User: The target is a cupin domain-containing protein.

Target sequence: MSNIEYLRIFADEEGCSHFETKTVDLATRSYAPPAPSLNASVMESADNSVFLELPIGWFGDWHPTPVRQWLVLMTGTCEFEVGDGEKAIRKAGDIIMLDDLTGNGHQAKVLGDEPVRITAIHFS

Starting antibody Fv: VH: QVQLVQSGAEVKKPGSSVKVSCKASGLNKRLGNIEWVRQAPGQGLEWMGIINAYAGIPDYNQRFKGRVTITADESTSTAYMELSSLRSEDTAVYYCARYIRYDGVSVLLWGQGTLVTVSS VL: DIVMTQTPLSLSVTPGQPASISCRSSQSLLGLFNKTLLHWYLQKPGQSPQLLIYEASNRYSGVPDRFSGSGSGTDFTLKISRVEAEDVGVYYCMQDLQEPLTFGQGTKLEIK

Folding the sequences together gives this model.
């Protein structure tokens, strides 16, 4: 009985984006027999995966996500800002669900002297 | 709305330098990424380079081989393009531009242009 | 660099008649999210370029419906169904798939 915590960025009915801390539940499942059982979430169909690198000094001014997607941060440190003015710093090992498909979206910027590398997984 | 207002026309001699300014104004005065494009008389459009004003990091078209310097000053919401070692073929209208988001679409907003004339 | 080739380089059109401008790129302009990063601009005399068509086929806000764009991959067309006097200027295709941004040579449209 374990979970993975992630940060969700979503837009409300008025197009203002917000943060929400959420979890993915993991249950013991047979995944790849004869290998022993492991802890897995429910499965969700995805369209694409892509690797992204935000170079040092990168700044993404206000924009919504182009698609609902996981961002799995691999390196570096990134600051996100949402429409209600809240900020969150995320780094390697952190997971974000981008779900702000409408409105003005969020800002993002690379902090420090290391690029931010991301595995992104897109949903339709 | 963001507007880009450029400095006035200039007349320069060969071998000198010119520095064109581009000031952002309007609802969002943040510069963002400022593009520079030139157009010689009767000719097409040629991209010169870009600056990421947040980091102060430019990227240049290799055609200019270190003659162009692009900078930004966020405190005045102004970007600059300096072209050195001017030649007569550098006579052109110089534009700054940036992408803006309008009605869900990312579109390139242009400044009014700055005529630079290089003559002996 | 992505080379953009326009044809024709000039057009002389009787008012009310159609016009068609071709743009060819040296490589596909298909970007992420299935967006084709080919745009059409009009530069009227003495003015900066103004956007007409974005992403190959979408009319920008305020552009009359006599303008239409089509094409995919490397071959693109701008059509004006009925040319008017205000359409005079130089038309450019432009790609922003990658740096450097590159433009076609321009097509000068004249009346008569």
């Amino acid at each position: 009985m374990s979970n993975i915590e992630y940060l969700r960025i979503f837009a409300d009915e008025e197009g203002c984006s917000h943060f929400e801390t959420k979890t993915v539940d993991l249950a013991t499942r047979s995944y790849a027999p004869p290998a022993p059982s492991l802890n897995a979430s429910v499965m969700e169909s995805a369209d694409n995966s892509v690797f992204l690198e935000l170079p040092i000094g990168w700044f993404g001014d206000w924009h919504p996500t182009p698609v609902r997607q996981w961002l799995v941060l691999m390196t570096g440190t990134c600051e996100f800002e949402v429409g209600d003015g809240e900020k969150a710093i995320r780094k390697a090992g952190d997971i974000i669900m981008l779900d702000d498909l409408t409105g003005n979206g969020h800002q993002a910027k690379v902090l420090g002297d290391e690029p931010v590398r991301i595995t992104a997984i897109h949903f339709s | 709305q963001v507007q880009l207002v450029q400095s006035g026309a200039e007349v320069k001699k060969p071998g000198s330098s010119v520095k064109v300014s581009c000031k952002a104004s309007g609802l969002n005065k943040r510069l963002g990424n400022i593009e520079w494009v030139r157009q010689a008389p009767g000719q097409g459009l040629e991209w010169m380079g870009i600056i990421n004003a947040y980091a102060g990091i430019p990227d240049y078209n290799q055609r200019f081989k270190g003659r162009v310097t692009i900078t930004a000053d966020e405190s005045t919401s102004t970007a600059y393009m300096e072209l050195s070692s001017l030649r007569s073929e550098d006579t052109a209208v110089y534009y700054c531009a940036r992408y803006i988001r309008y009605d869900g679409v990312s579109v390139l907003l242009w400044g009014q242009g700055t005529l630079v004339t290089v003559s002996s | 660099d992505i080379v953009m080739t326009q044809t024709p380089l000039s057009l002389s059109v009787t008012p009310g008649q159609p016009a068609s401008i071709s743009c060819r790129s040296s490589q596909s302009l298909l970007g992420l999210f299935n967006k084709t990063l080919l745009h059409w601009y009009l530069q009227k005399p003495g003015q900066s370029p103004q956007l007409l068509i974005y992403e190959a086929s979408n009319r920008y806000s305020g552009v009359p419906d006599r303008f239409s764009g089509s094409g995919s991959g490397t071959d693109f067309t701008l059509k004006i169904s009925r040319v008017e006097a205000e359409d005079v200027g130089v038309y450019y295709c432009m790609q922003d798939l990658q740096e450097p941004l590159t433009f076609g040579q321009g097509t000068k449209l004249e009346i008569k």

Expert: None of these binders has been made or tested, so every structure and outcome is a prediction.

User: Numbering each chain sequentially, is heavy-chain Y54A an improvement over its parent, the starting design?

Expert: No, it's predicted to be far worse. In CDR-H2, Tyr54 lies against the target's Gly57, Phe59 and Lys109. Alanine probably cannot cover that surface, and the variant has no reliable pose.

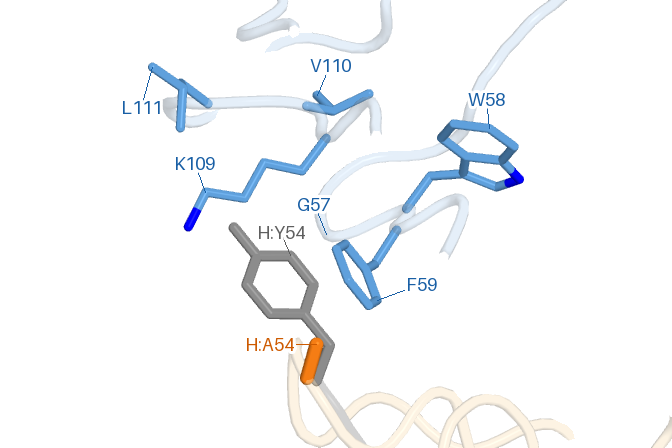
Heavy-chain Y54A is shown with the old side chain gray, the new one orange and target residues blue, including Gly57, Phe59 and Lys109. The close-ups each come from a single predicted structure, whose polar contacts are dashed; the description keeps to bonds found in a majority of the models.

User: How would heavy-chain Y54D change the interaction?

Expert: It would be expected to weaken it greatly. The new contacts are uncertain, but a short, charged aspartate seems a poor substitute for the ring, even with target Lys109 nearby.

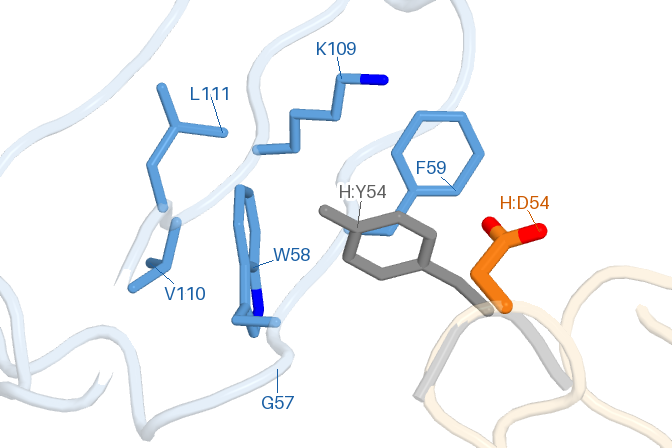
Heavy-chain Y54D is overlaid on the parent's pose beside target Gly57, Phe59 and Lys109.

User: Does heavy-chain A55Y lose affinity?

Expert: Yes, much of the predicted affinity is lost. Ala55, in CDR-H2, rests against target Gly57. Glycine allows a close approach, so tyrosine may lack room, though no dependable structure confirms a clash.

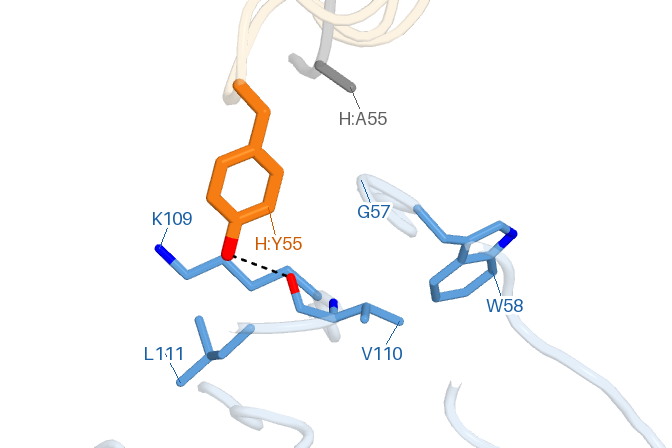
Heavy-chain A55Y appears with target Gly57, Trp58 and Lys109.

User: In which direction does heavy-chain Y54M shift affinity?

Expert: Downward; computed affinity drops sharply. The variant cannot be placed with confidence. Methionine is hydrophobic but flexible, which suggests that target Gly57, Phe59 and Lys109 prefer a flat ring.

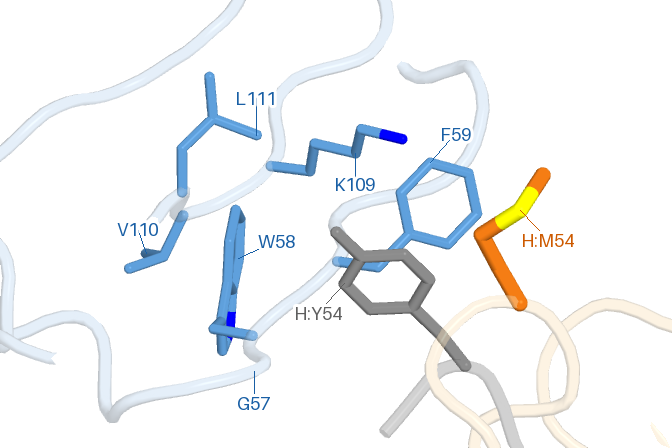
Heavy-chain Y54M is drawn with target Gly57, Phe59 and Lys109.

User: Is heavy-chain Y54W an improvement or a regression?

Expert: A predicted regression, though milder than the earlier edits here. An aromatic face may partly replace tyrosine's packing while fitting less well, but the pose is too uncertain to show this.

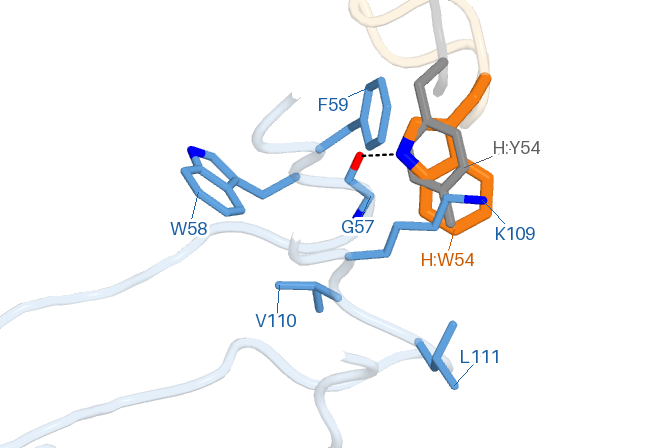
Heavy-chain Y54W is shown near target Gly57, Phe59 and Lys109.

User: Does light-chain F33T gain or lose affinity compared with the parent?

Expert: It loses a great deal of predicted affinity. Phe33, in CDR-L1, nestles against a second target patch made of Pro66, Val67 and His122. No trustworthy pose emerges for threonine, which is probably too small and polar to do the same.

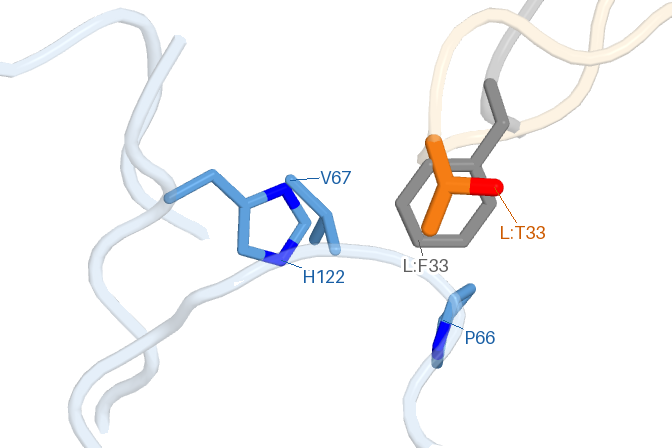
Light-chain F33T appears with target Pro66, Val67 and His122.

User: Does heavy-chain A55Q improve on the parent?

Expert: No, it's a large setback in the predictions. Glutamine puts a long polar side chain where a methyl group meets target Gly57. It may be hard to accommodate, although its contacts are unresolved.

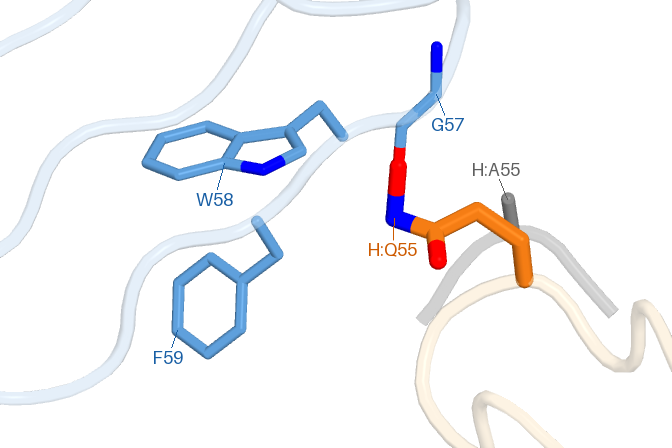
Heavy-chain A55Q is drawn beside target Gly57, Trp58 and Phe59.

User: How would heavy-chain R30N change the interaction?

Expert: It is predicted to strengthen it. Arg30, in CDR-H1, touches target Phe59 and forms a salt bridge with target Asp61. Asn30 keeps the Phe59 contact and trades the bridge for a hydrogen bond to target Gln107. Heavy-chain Tyr54 also gains a hydrogen bond to the backbone of target Val110, so the shorter side chain may let both loops settle better. This variant becomes the parent.

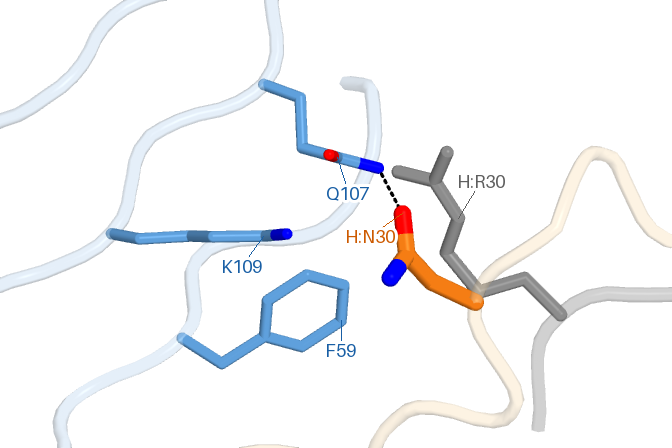
Heavy-chain R30N is shown with target Phe59, Gln107 and Lys109, with the old binder overlaid on the new pose.

User: On that parent, does heavy-chain A55N lose affinity?

Expert: Yes, modelled affinity falls steeply, and no clear binding arrangement remains. Even a small amide seems unsuited to alanine's spot against target Gly57, perhaps because it would shed water without finding a hydrogen-bond partner.

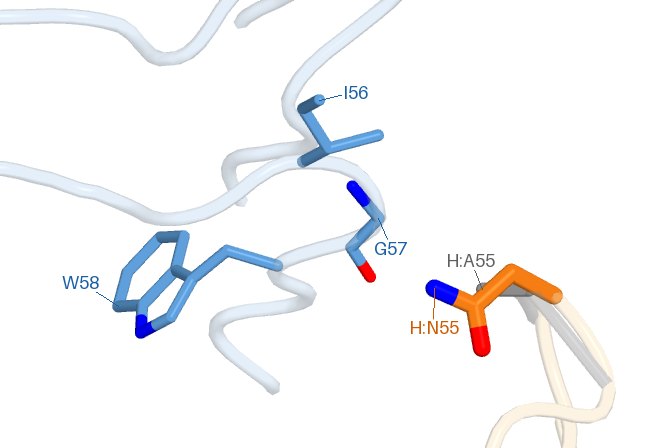
Heavy-chain A55N appears with target Ile56, Gly57 and Trp58.

User: Which way does heavy-chain R101W shift affinity?

Expert: Upward; affinity is expected to rise. Arg101, in CDR-H3, leans on target Pro64. Trp101 keeps that contact and adds a hydrogen bond to the backbone of target Gly103. The indole plausibly suits both, offering a flat face to proline and an NH to the backbone. The edit is carried forward.

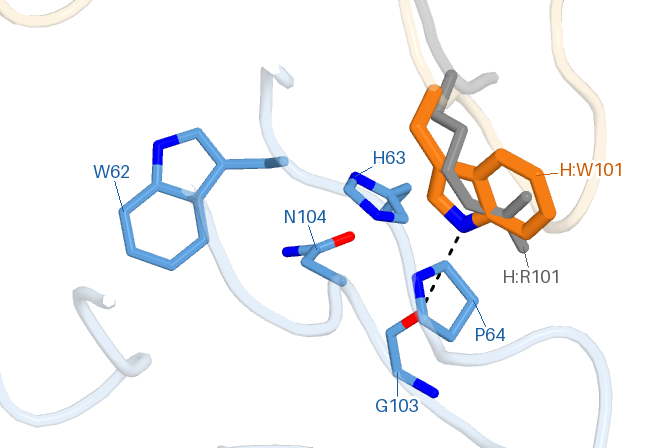
Heavy-chain R101W is drawn with target Trp62, Pro64 and Gly103.

User: Is heavy-chain Y54V an improvement or a regression?

Expert: A large predicted regression. Its placement is uncertain, but valine is probably too short to span target Gly57, Phe59 and Lys109, and it has no hydroxyl to offer the backbone of target Val110.

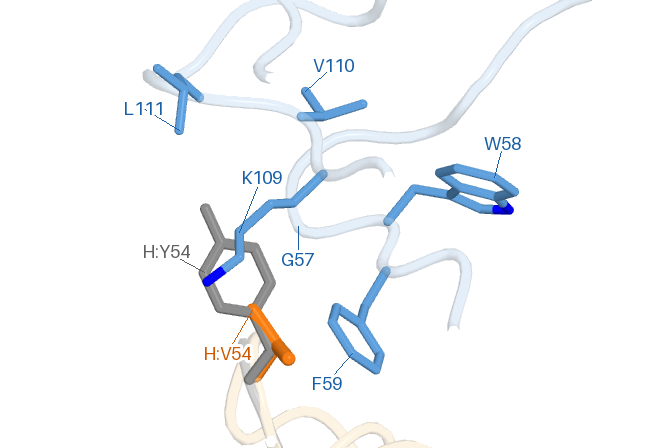
Heavy-chain Y54V is overlaid on the parent's pose near target Gly57, Phe59, Lys109 and Val110.

User: Does heavy-chain N33Y gain or lose affinity?

Expert: It gains predicted affinity. Asn33, in CDR-H1, only grazes target Phe59, whereas Tyr33 presses against it and hydrogen-bonds to its backbone. Heavy-chain Tyr54 also picks up contact with target Trp58. The longer side chain appears to fill a gap, and this step gives the new parent.

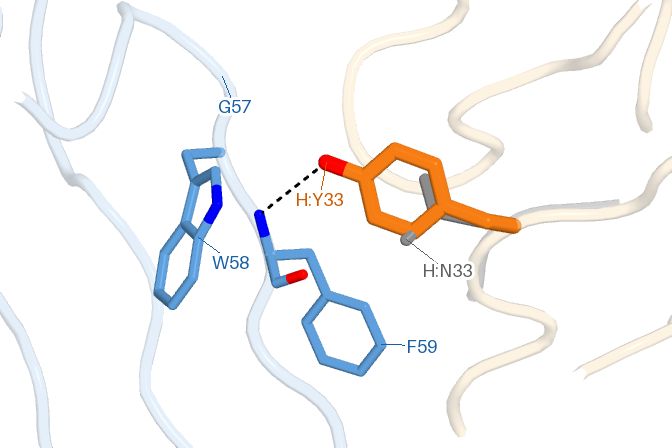
Heavy-chain N33Y appears beside target Gly57, Trp58 and Phe59.

User: Is light-chain F33N an improvement over that parent?

Expert: No, it's computed to be far worse, with no convincing pose. Like threonine, asparagine probably lacks the nonpolar surface that phenylalanine presents to target Pro66, Val67 and His122.

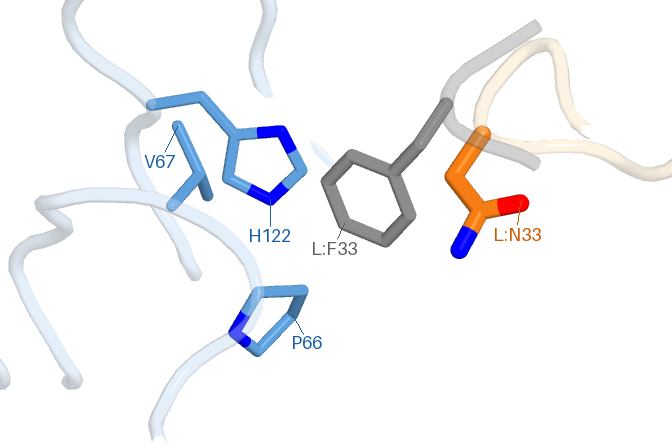
Light-chain F33N is overlaid on the parent's pose with target Pro66, Val67 and His122.

User: How would heavy-chain A55I change the interaction?

Expert: It is predicted to weaken it. Isoleucine still meets target Gly57, as alanine does, but heavy-chain Tyr54 loses its contact with target Trp58. The added bulk may nudge that neighbour aside, so the parent stays.

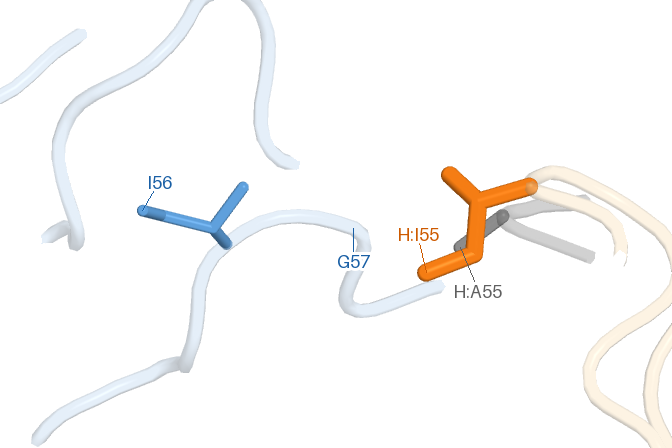
Heavy-chain A55I is drawn with target Ile56 and Gly57.

User: Which design is best overall?

Expert: The one combining heavy-chain R30N, N33Y and R101W. It is predicted to bind far better than the start, with moderate confidence in the modelled interface.

Its sequence: VH: QVQLVQSGAEVKKPGSSVKVSCKASGLNKNLGYIEWVRQAPGQGLEWMGIINAYAGIPDYNQRFKGRVTITADESTSTAYMELSSLRSEDTAVYYCARYIWYDGVSVLLWGQGTLVTVSS VL: DIVMTQTPLSLSVTPGQPASISCRSSQSLLGLFNKTLLHWYLQKPGQSPQLLIYEASNRYSGVPDRFSGSGSGTDFTLKISRVEAEDVGVYYCMQDLQEPLTFGQGTKLEIK

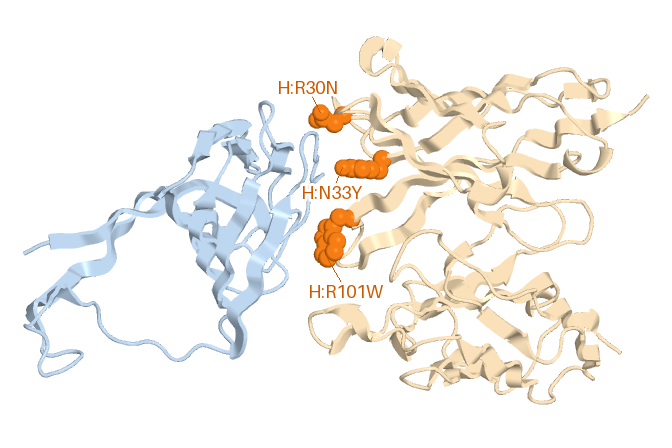
The whole complex shows the target in pale blue and the binder in pale orange, with side chains changed from the start as orange spheres.

User: What does this target want from a binder?

Expert: The predictions favor aromatic side chains at three patches. Heavy-chain Tyr33 and Tyr54 cover the area around target Phe59, heavy-chain Trp101 meets target Pro64, and light-chain Phe33 covers target Pro66, Val67 and His122. Those heavy-chain aromatics also hydrogen-bond to the target's backbone, as heavy-chain Asn52 does at Gly57.

At heavy-chain position 30, asparagine is favored over arginine, although its hydrogen-bond partner varies and is target Lys109 in the final model. There, heavy-chain Arg98 forms a salt bridge with target Asp61, while heavy-chain Lys29 sits near the like-charged target Lys87; no step tests either pairing.

The predictions argue against replacing heavy-chain Tyr54, even with tryptophan, and against small polar residues at light-chain position 33. They also favor keeping heavy-chain Ala55 small, since every larger residue tried does worse, especially those with polar groups.